User: The target is an isochorismatase from Pseudoalteromonas, and the starting design is an antibody Fv. How does it sit?

Target: MSKLNETEIKKQLSDLMPFHQGEIHDSDNLIALGLDSMSILKLLNQWRSRGADVSFSALVEEPTLAAWKNKLLS

Starting design: VH: EVHLQQSGPELVKPGASVKMSCKTSGYTFTYYVMHWMKQSHGKSLEWIGGILPLYGATTYNQKFKVRATLTVGRSSSTAYMDLRSLTSEDSAVYYCVRLDLEEEEHINVWGAGTTVTVSS VL: DIVLTQSPGSLTVSLGQRATISCRASESLDFYGLNYLHWYQQKPGQSPKLLIYRASHLSFGIPARFNGSGSGTDFALTINPVEADDVATYFCQQSVDSTLTFGGGTKLEIK

Co-folded model of the target and the binder:
Amino acid sequence: MSKLNETEIKKQLSDLMPFHQGEIHDSDNLIALGLDSMSILKLLNQWRSRGADVSFSALVEEPTLAAWKNKLLS
Amino acid sequence: EVHLQQSGPELVKPGASVKMSCKTSGYTFTYYVMHWMKQSHGKSLEWIGGILPLYGATTYNQKFKVRATLTVGRSSSTAYMDLRSLTSEDSAVYYCVRLDLEEEEHINVWGAGTTVTVSS
Amino acid sequence: DIVLTQSPGSLTVSLGQRATISCRASESLDFYGLNYLHWYQQKPGQSPKLLIYRASHLSFGIPARFNGSGSGTDFALTINPVEADDVATYFCQQSVDSTLTFGGGTKLEIK
Repeated sequence: MSKLNETEIKKQLSDLMPFHQGEIHDSDNLIALGLDSMSILKLLNQWRSRGADVSFSALVEEPTLAAWKNKLLS
Repeated sequence: EVHLQQSGPELVKPGASVKMSCKTSGYTFTYYVMHWMKQSHGKSLEWIGGILPLYGATTYNQKFKVRATLTVGRSSSTAYMDLRSLTSEDSAVYYCVRLDLEEEEHINVWGAGTTVTVSS
Repeated sequence: DIVLTQSPGSLTVSLGQRATISCRASESLDFYGLNYLHWYQQKPGQSPKLLIYRASHLSFGIPARFNGSGSGTDFALTINPVEADDVATYFCQQSVDSTLTFGGGTKLEIK
């Protein structure tokens, strides 16, 4: 797999949030939009397999696309 | 050391409610989902639901959603499960479980279980 | 819900032999190349103990004679060689879906 990018992150989030319609905006609270914690863990596992260095606690403390992009894509 | 201390056994009559507890130590309680499992004697496990304490966000198995309520006491690092309208089919051991399958820090910790007996 | 079907329901083997337990899922357990199927051991009167996570990874402190394999919908737990301490019931469990489900269990006995 190549480097993780924003398009991939949005696709993965969309796949895990089947009841959410429309675009995921940078400031949206992903947990409020329906992303459950097991899905966050699965994403984290996949992202770490591609070299991401981020913790579960860091993701849930700031559960926004903006914060996650900053931690993942630096 | 992660530890989950479950409340003691319950003997109740049909139609009653029970509220059991799972006191945690050895980790940051608010960051990790607490799961609850049911195991009837000699049977497999059934997942009841999970709660993320930081937000109080819950996910329930639809089979239990009407009768089970998961809550937390954040200041006491304790998870609770309230199970209502009990029948003999609810006689089981109930486990609290931290399921953490992160690649670097794999933690899967079970409480010792709370035995609930529903008798007439 | 994703149904996990274990076979056999019970298994009797001699010490030192191989035991193989199957778990078949009603839907794929794959999520971006990772398979979210886990194996547990439970001895009477005890809580379940994780053996294998994500199909093939040994949990901390689990001996290498336990081996997990498979992908998609078909998975296996192999114990080789079987030792006396392995007398237990074994469960598979999936976490690819928001609703977690378990297999029906396989009881391992030694003759």

Advisor: It rests on a mostly helical surface. Numbering each chain sequentially, heavy-chain Y31, Y32, L52, L54 and Y55 cover a patch around target F56, V60 and P63. Light-chain F31, Y36 and V96 gather around target K42. All structures and binding outcomes here are a model's predictions, not measurements.

User: What does heavy-chain Y32F + light-chain D97G do?

Advisor: Heavy-chain Y32 rests against target F56, and light-chain D97 grazes target K42. Predicted binding is essentially unchanged. Both contacts persist, suggesting the tyrosine hydroxyl is dispensable, although light-chain S98 loses its hydrogen bond to target D36.

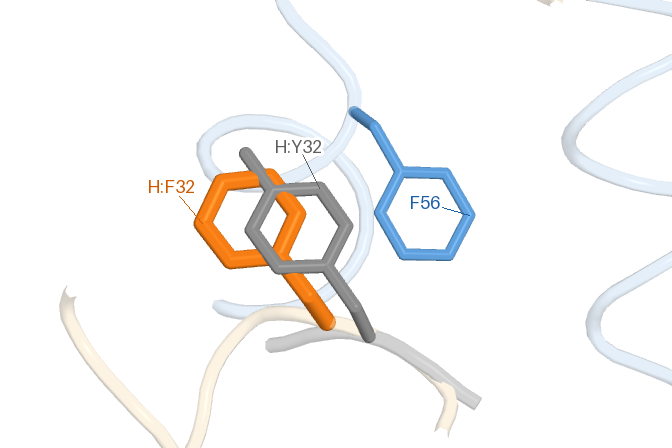
Heavy-chain Y32F beside target F56, with the old side chain gray, the new one orange and target residues blue. Here and below, any dashes link polar atoms that lie close in one sampled model; the discussion ignores those that don't recur across predictions.

User: And heavy-chain Y32H + light-chain S95K?

Advisor: This replaces the same ring on target F56, plus a serine skimming target M38 and K42. The mutant scores below the start. The lysine meets target M38 and hydrogen-bonds to its backbone, but the histidine hardly reaches target F56. Lost aromatic packing may be the cost, though neither edit is isolated.

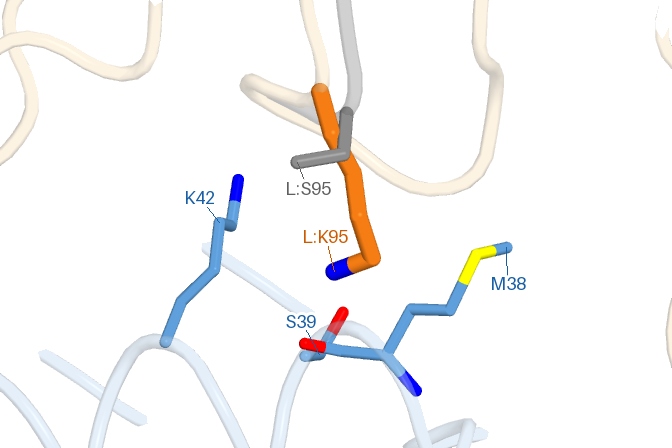
Light-chain S95K with target M38, S39 and K42.

User: What about heavy-chain L101E + light-chain V96F?

Advisor: Heavy-chain L101 has no lasting contact, while the backbone of light-chain V96 hydrogen-bonds to target K42. This mutant comes out ahead in the prediction and becomes the running best. The backbone bond remains, the new glutamate brushes target L41 and N45, and heavy-chain E102 now meets target F56. The heavy-chain loop may settle better, but neither edit can take sole credit.

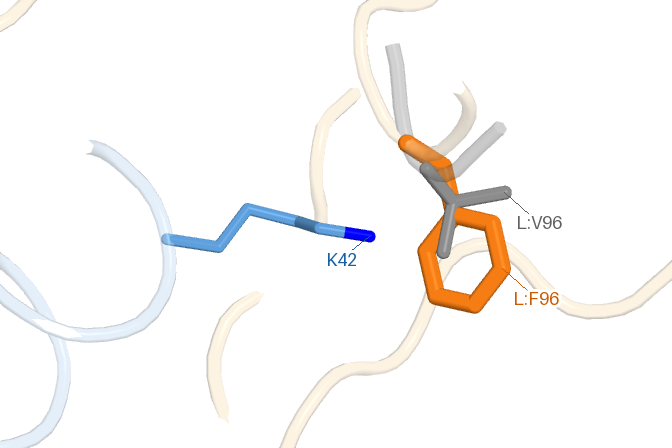
Light-chain V96F beside target K42.

User: How does adding heavy-chain A57I fare?

Advisor: The alanine only just reaches target I31. The mutant scores level with the running best. Isoleucine makes the same glancing contact, so its bulk seems to go unused.

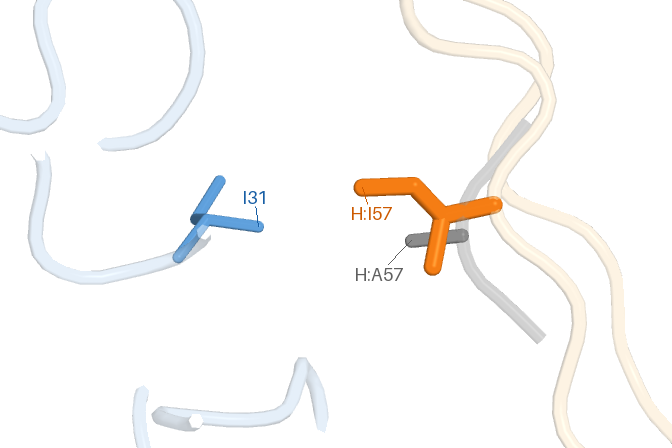
Heavy-chain A57I beside target I31.

User: What happens with heavy-chain Y31H + light-chain Y32S?

Advisor: Heavy-chain Y31 lies against target S57, and light-chain Y32 against target Q12 and Q46. Predicted binding stays about the same. The histidine adds contact with target V60 and a hydrogen bond to target E61, while the serine keeps only target Q46. Gain and loss may cancel, or both may matter little.

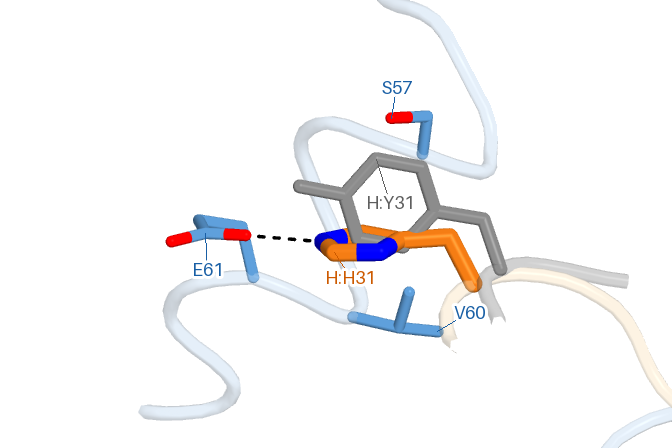
Heavy-chain Y31H with target S57, V60 and E61.

User: And heavy-chain E101G + light-chain Y36P?

Advisor: The glutamate brushes target L41 and N45; the tyrosine touches target K42 and hydrogen-bonds to target N45. By the model, this mutant is about as likely to bind as the running best. Neither replacement holds a contact, but gains elsewhere, including heavy-chain H35 against target M38, may compensate.

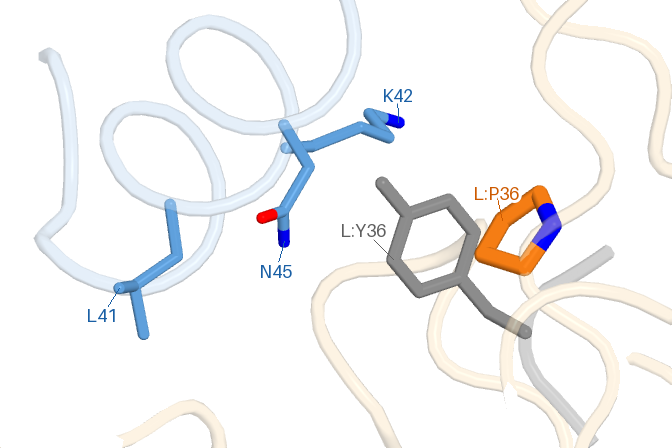
Light-chain Y36P with target L41, K42 and N45.

User: What of heavy-chain T59S + light-chain D97L?

Advisor: The threonine grazes target D36, and the aspartate grazes target M38 and K42. The prediction hardly moves. Both contacts vanish and light-chain S98 meets target M38, suggesting the edited positions are peripheral.

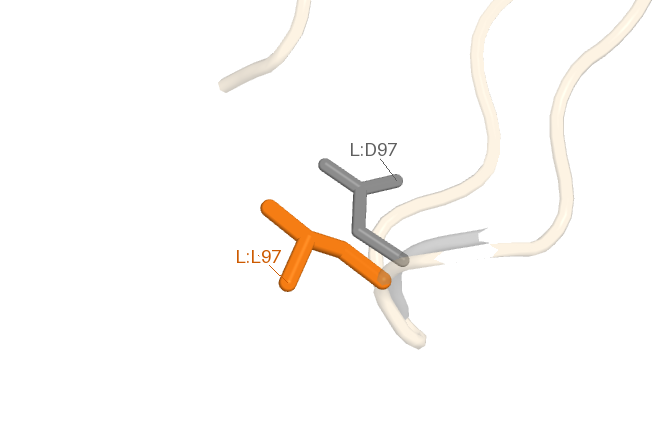
Light-chain D97L, with no target residue near enough to draw.

User: What does light-chain Y32P do?

Advisor: It removes the tyrosine lying against target Q12 and Q46. The edit is predicted to weaken binding. Proline keeps only a faint touch on target Q46. Since serine was tolerated here in a paired mutant, proline's backbone constraint is a likelier cause than the missing ring alone.

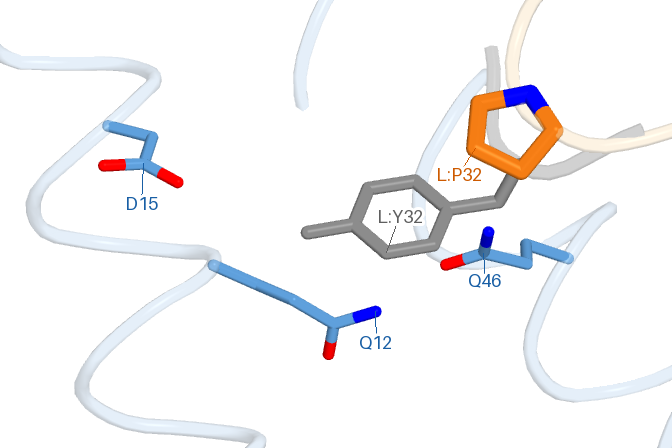
Light-chain Y32P with target Q12, D15 and Q46.

User: How about heavy-chain L99P + light-chain D97K?

Advisor: The leucine has no stable contact, and the aspartate skims target M38 and K42. Predicted binding is about unchanged. The proline stays off the target and the lysine only grazes target K42, which may explain the tolerance. Heavy-chain Y31 gains target E61 as heavy-chain E102 loses its packing with target F56.

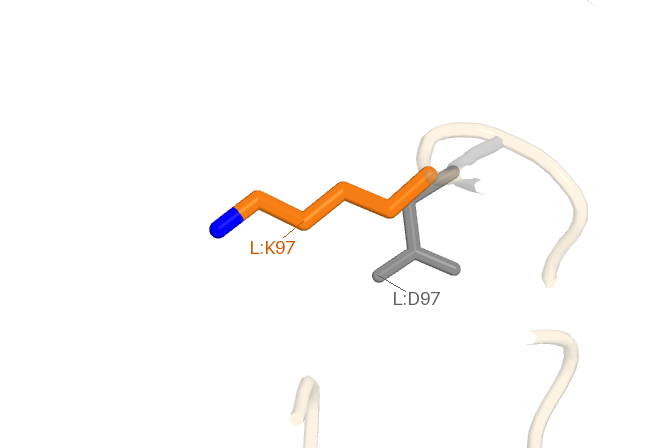
Light-chain D97K, with no target residue within drawing range.

User: And heavy-chain Y31K + light-chain Y36D?

Advisor: Heavy-chain Y31 touches target S57, while light-chain Y36 engages target K42 and N45. The mutant comes out behind the running best in the prediction. The lysine retains target S57, but the aspartate loses the bond to target N45, and heavy-chain Y32 leaves target F56. Both sites tolerated other replacements, so either new charge could be responsible.

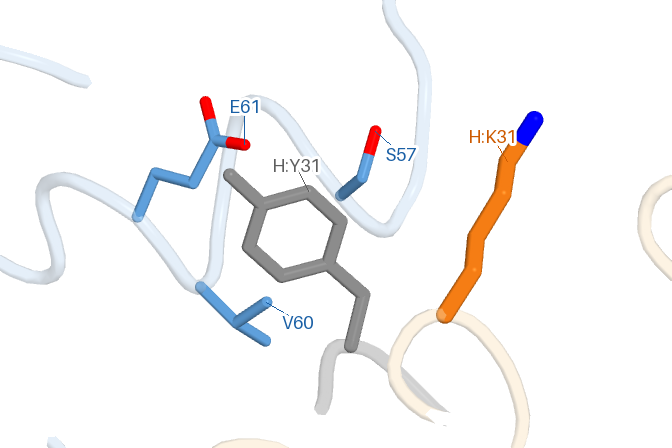
Heavy-chain Y31K with target S57, V60 and E61.

User: What comes of heavy-chain Y55W?

Advisor: The tyrosine sits against target I31, V60 and P63, hydrogen-bonding to the V60 backbone. Predicted binding is improved, making this the running best. Tryptophan keeps that bond and the packing with target I31 and P63. No new partner explains the gain, though the larger ring may cover this nonpolar patch better.

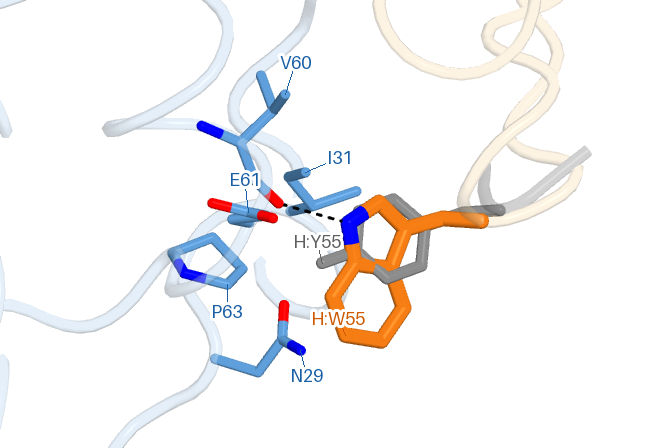
Heavy-chain Y55W with target I31, V60 and P63.

User: What about heavy-chain E105G + light-chain F96D?

Advisor: Heavy-chain E105 makes no persistent contact, and light-chain F96 holds target K42 only through its own backbone. By the model, the mutant is more likely to bind, and both edits join the running best. The aspartate keeps the backbone bond and adds packing and a salt bridge with target K42. The glycine brushes target M38 and L41, heavy-chain L99 reaches target M38, and heavy-chain E101 hydrogen-bonds to target S37, while some packing elsewhere is lost. Charge pairing, a more flexible loop, or both may help.

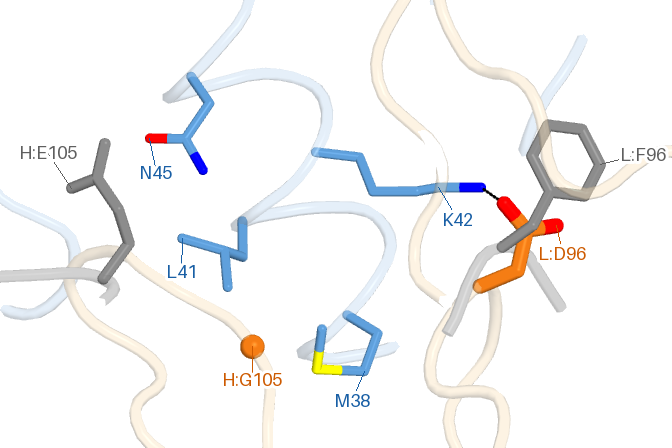
Light-chain F96D + heavy-chain E105G with target M38, L41, K42 and N45.

User: How does heavy-chain E102D + light-chain D97K compare?

Advisor: Heavy-chain E102 now forms a salt bridge with target R48, lies against target F56, and hydrogen-bonds to the backbone of target F56 and S57. Light-chain D97 skims target D36 and M38. Predicted binding is reduced. Neither replacement keeps a steady contact; the lost glutamate network is the likelier cause, though this pair cannot establish that.

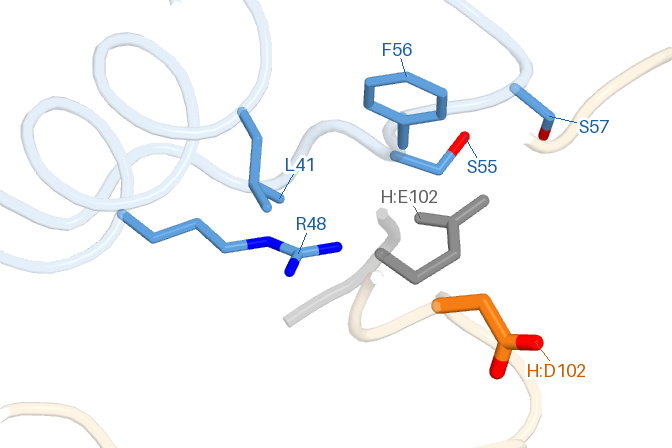
Heavy-chain E102D with target R48, F56 and S57.

User: And heavy-chain E102D alone?

Advisor: The glutamate links target R48, F56 and S57. This mutant also scores below the running best. Only the hydrogen bond from its own backbone to target R48 survives. Aspartate has the same charge but is one carbon shorter, so reach appears to matter.

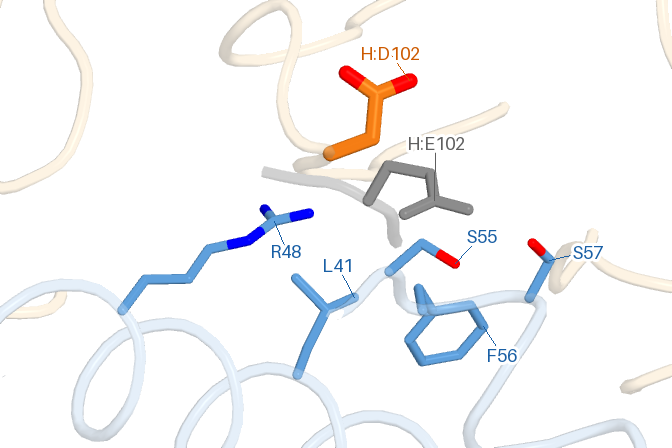
Heavy-chain E102D among target L41, R48, S55, F56 and S57.

User: And light-chain D97K alone?

Advisor: The aspartate lightly touches target D36 and M38. The prediction is roughly a tie. The lysine lies near the like-charged target K42 without evident cost, which points to heavy-chain E102D as the harmful half of the pair.

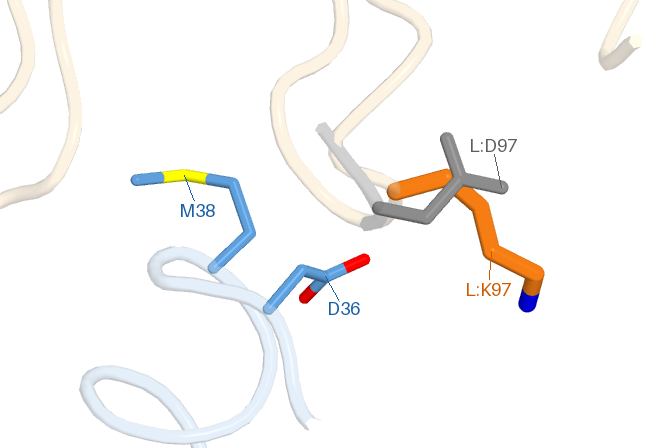
Light-chain D97K with target D36 and M38.

User: What does heavy-chain W55Y do here?

Advisor: The tryptophan rests on target P63 and hydrogen-bonds to the backbone of target V60. With tyrosine restored, the design is less likely to bind, by the model. Tyrosine keeps both contacts and even adds target I31, so the contacts don't explain the drop, but the preference for tryptophan holds in both directions.

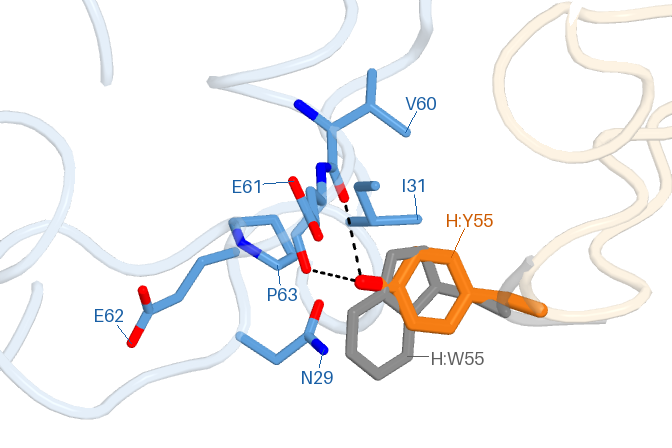
Heavy-chain W55Y with target I31, V60 and P63.

User: Which design is best overall?

Advisor: It carries heavy-chain Y55W + L101E + E105G and light-chain V96D. Its predicted binding is far better than the start's, and the model is confident in its interface.

Final design: VH: EVHLQQSGPELVKPGASVKMSCKTSGYTFTYYVMHWMKQSHGKSLEWIGGILPLWGATTYNQKFKVRATLTVGRSSSTAYMDLRSLTSEDSAVYYCVRLDEEEEGHINVWGAGTTVTVSS VL: DIVLTQSPGSLTVSLGQRATISCRASESLDFYGLNYLHWYQQKPGQSPKLLIYRASHLSFGIPARFNGSGSGTDFALTINPVEADDVATYFCQQSDDSTLTFGGGTKLEIK

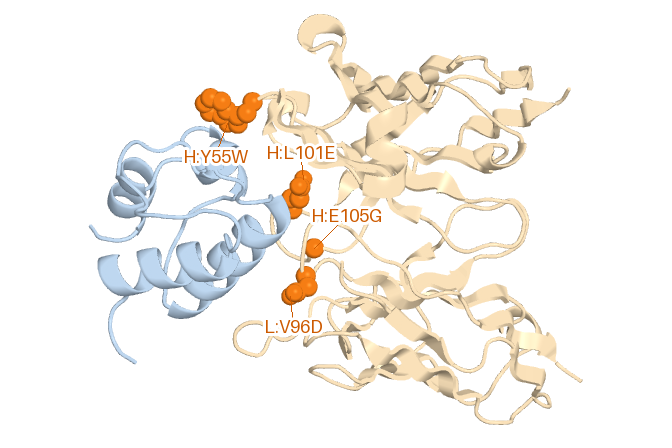
The whole final complex, target pale blue and binder pale orange, with side chains that differ from the start as orange spheres.

User: What does this target want from a binder?

Advisor: The predictions favor tryptophan at heavy-chain 55, beside target V60 and P63, and glutamate at heavy-chain 102, long enough to link target R48 with the backbone of target F56 and S57. Single edits support both. Paired edits suggest an aspartate at light-chain 96 facing target K42, glycine at heavy-chain 105, and tyrosine or phenylalanine at heavy-chain 32 against target F56.

They disfavor shortening heavy-chain E102 or placing proline at light-chain 32, as well as heavy-chain Y32H + light-chain S95K and heavy-chain Y31K + light-chain Y36D. At the fringe, the edits tried at heavy-chain 57 and 59 and light-chain 97 bring no predicted gain.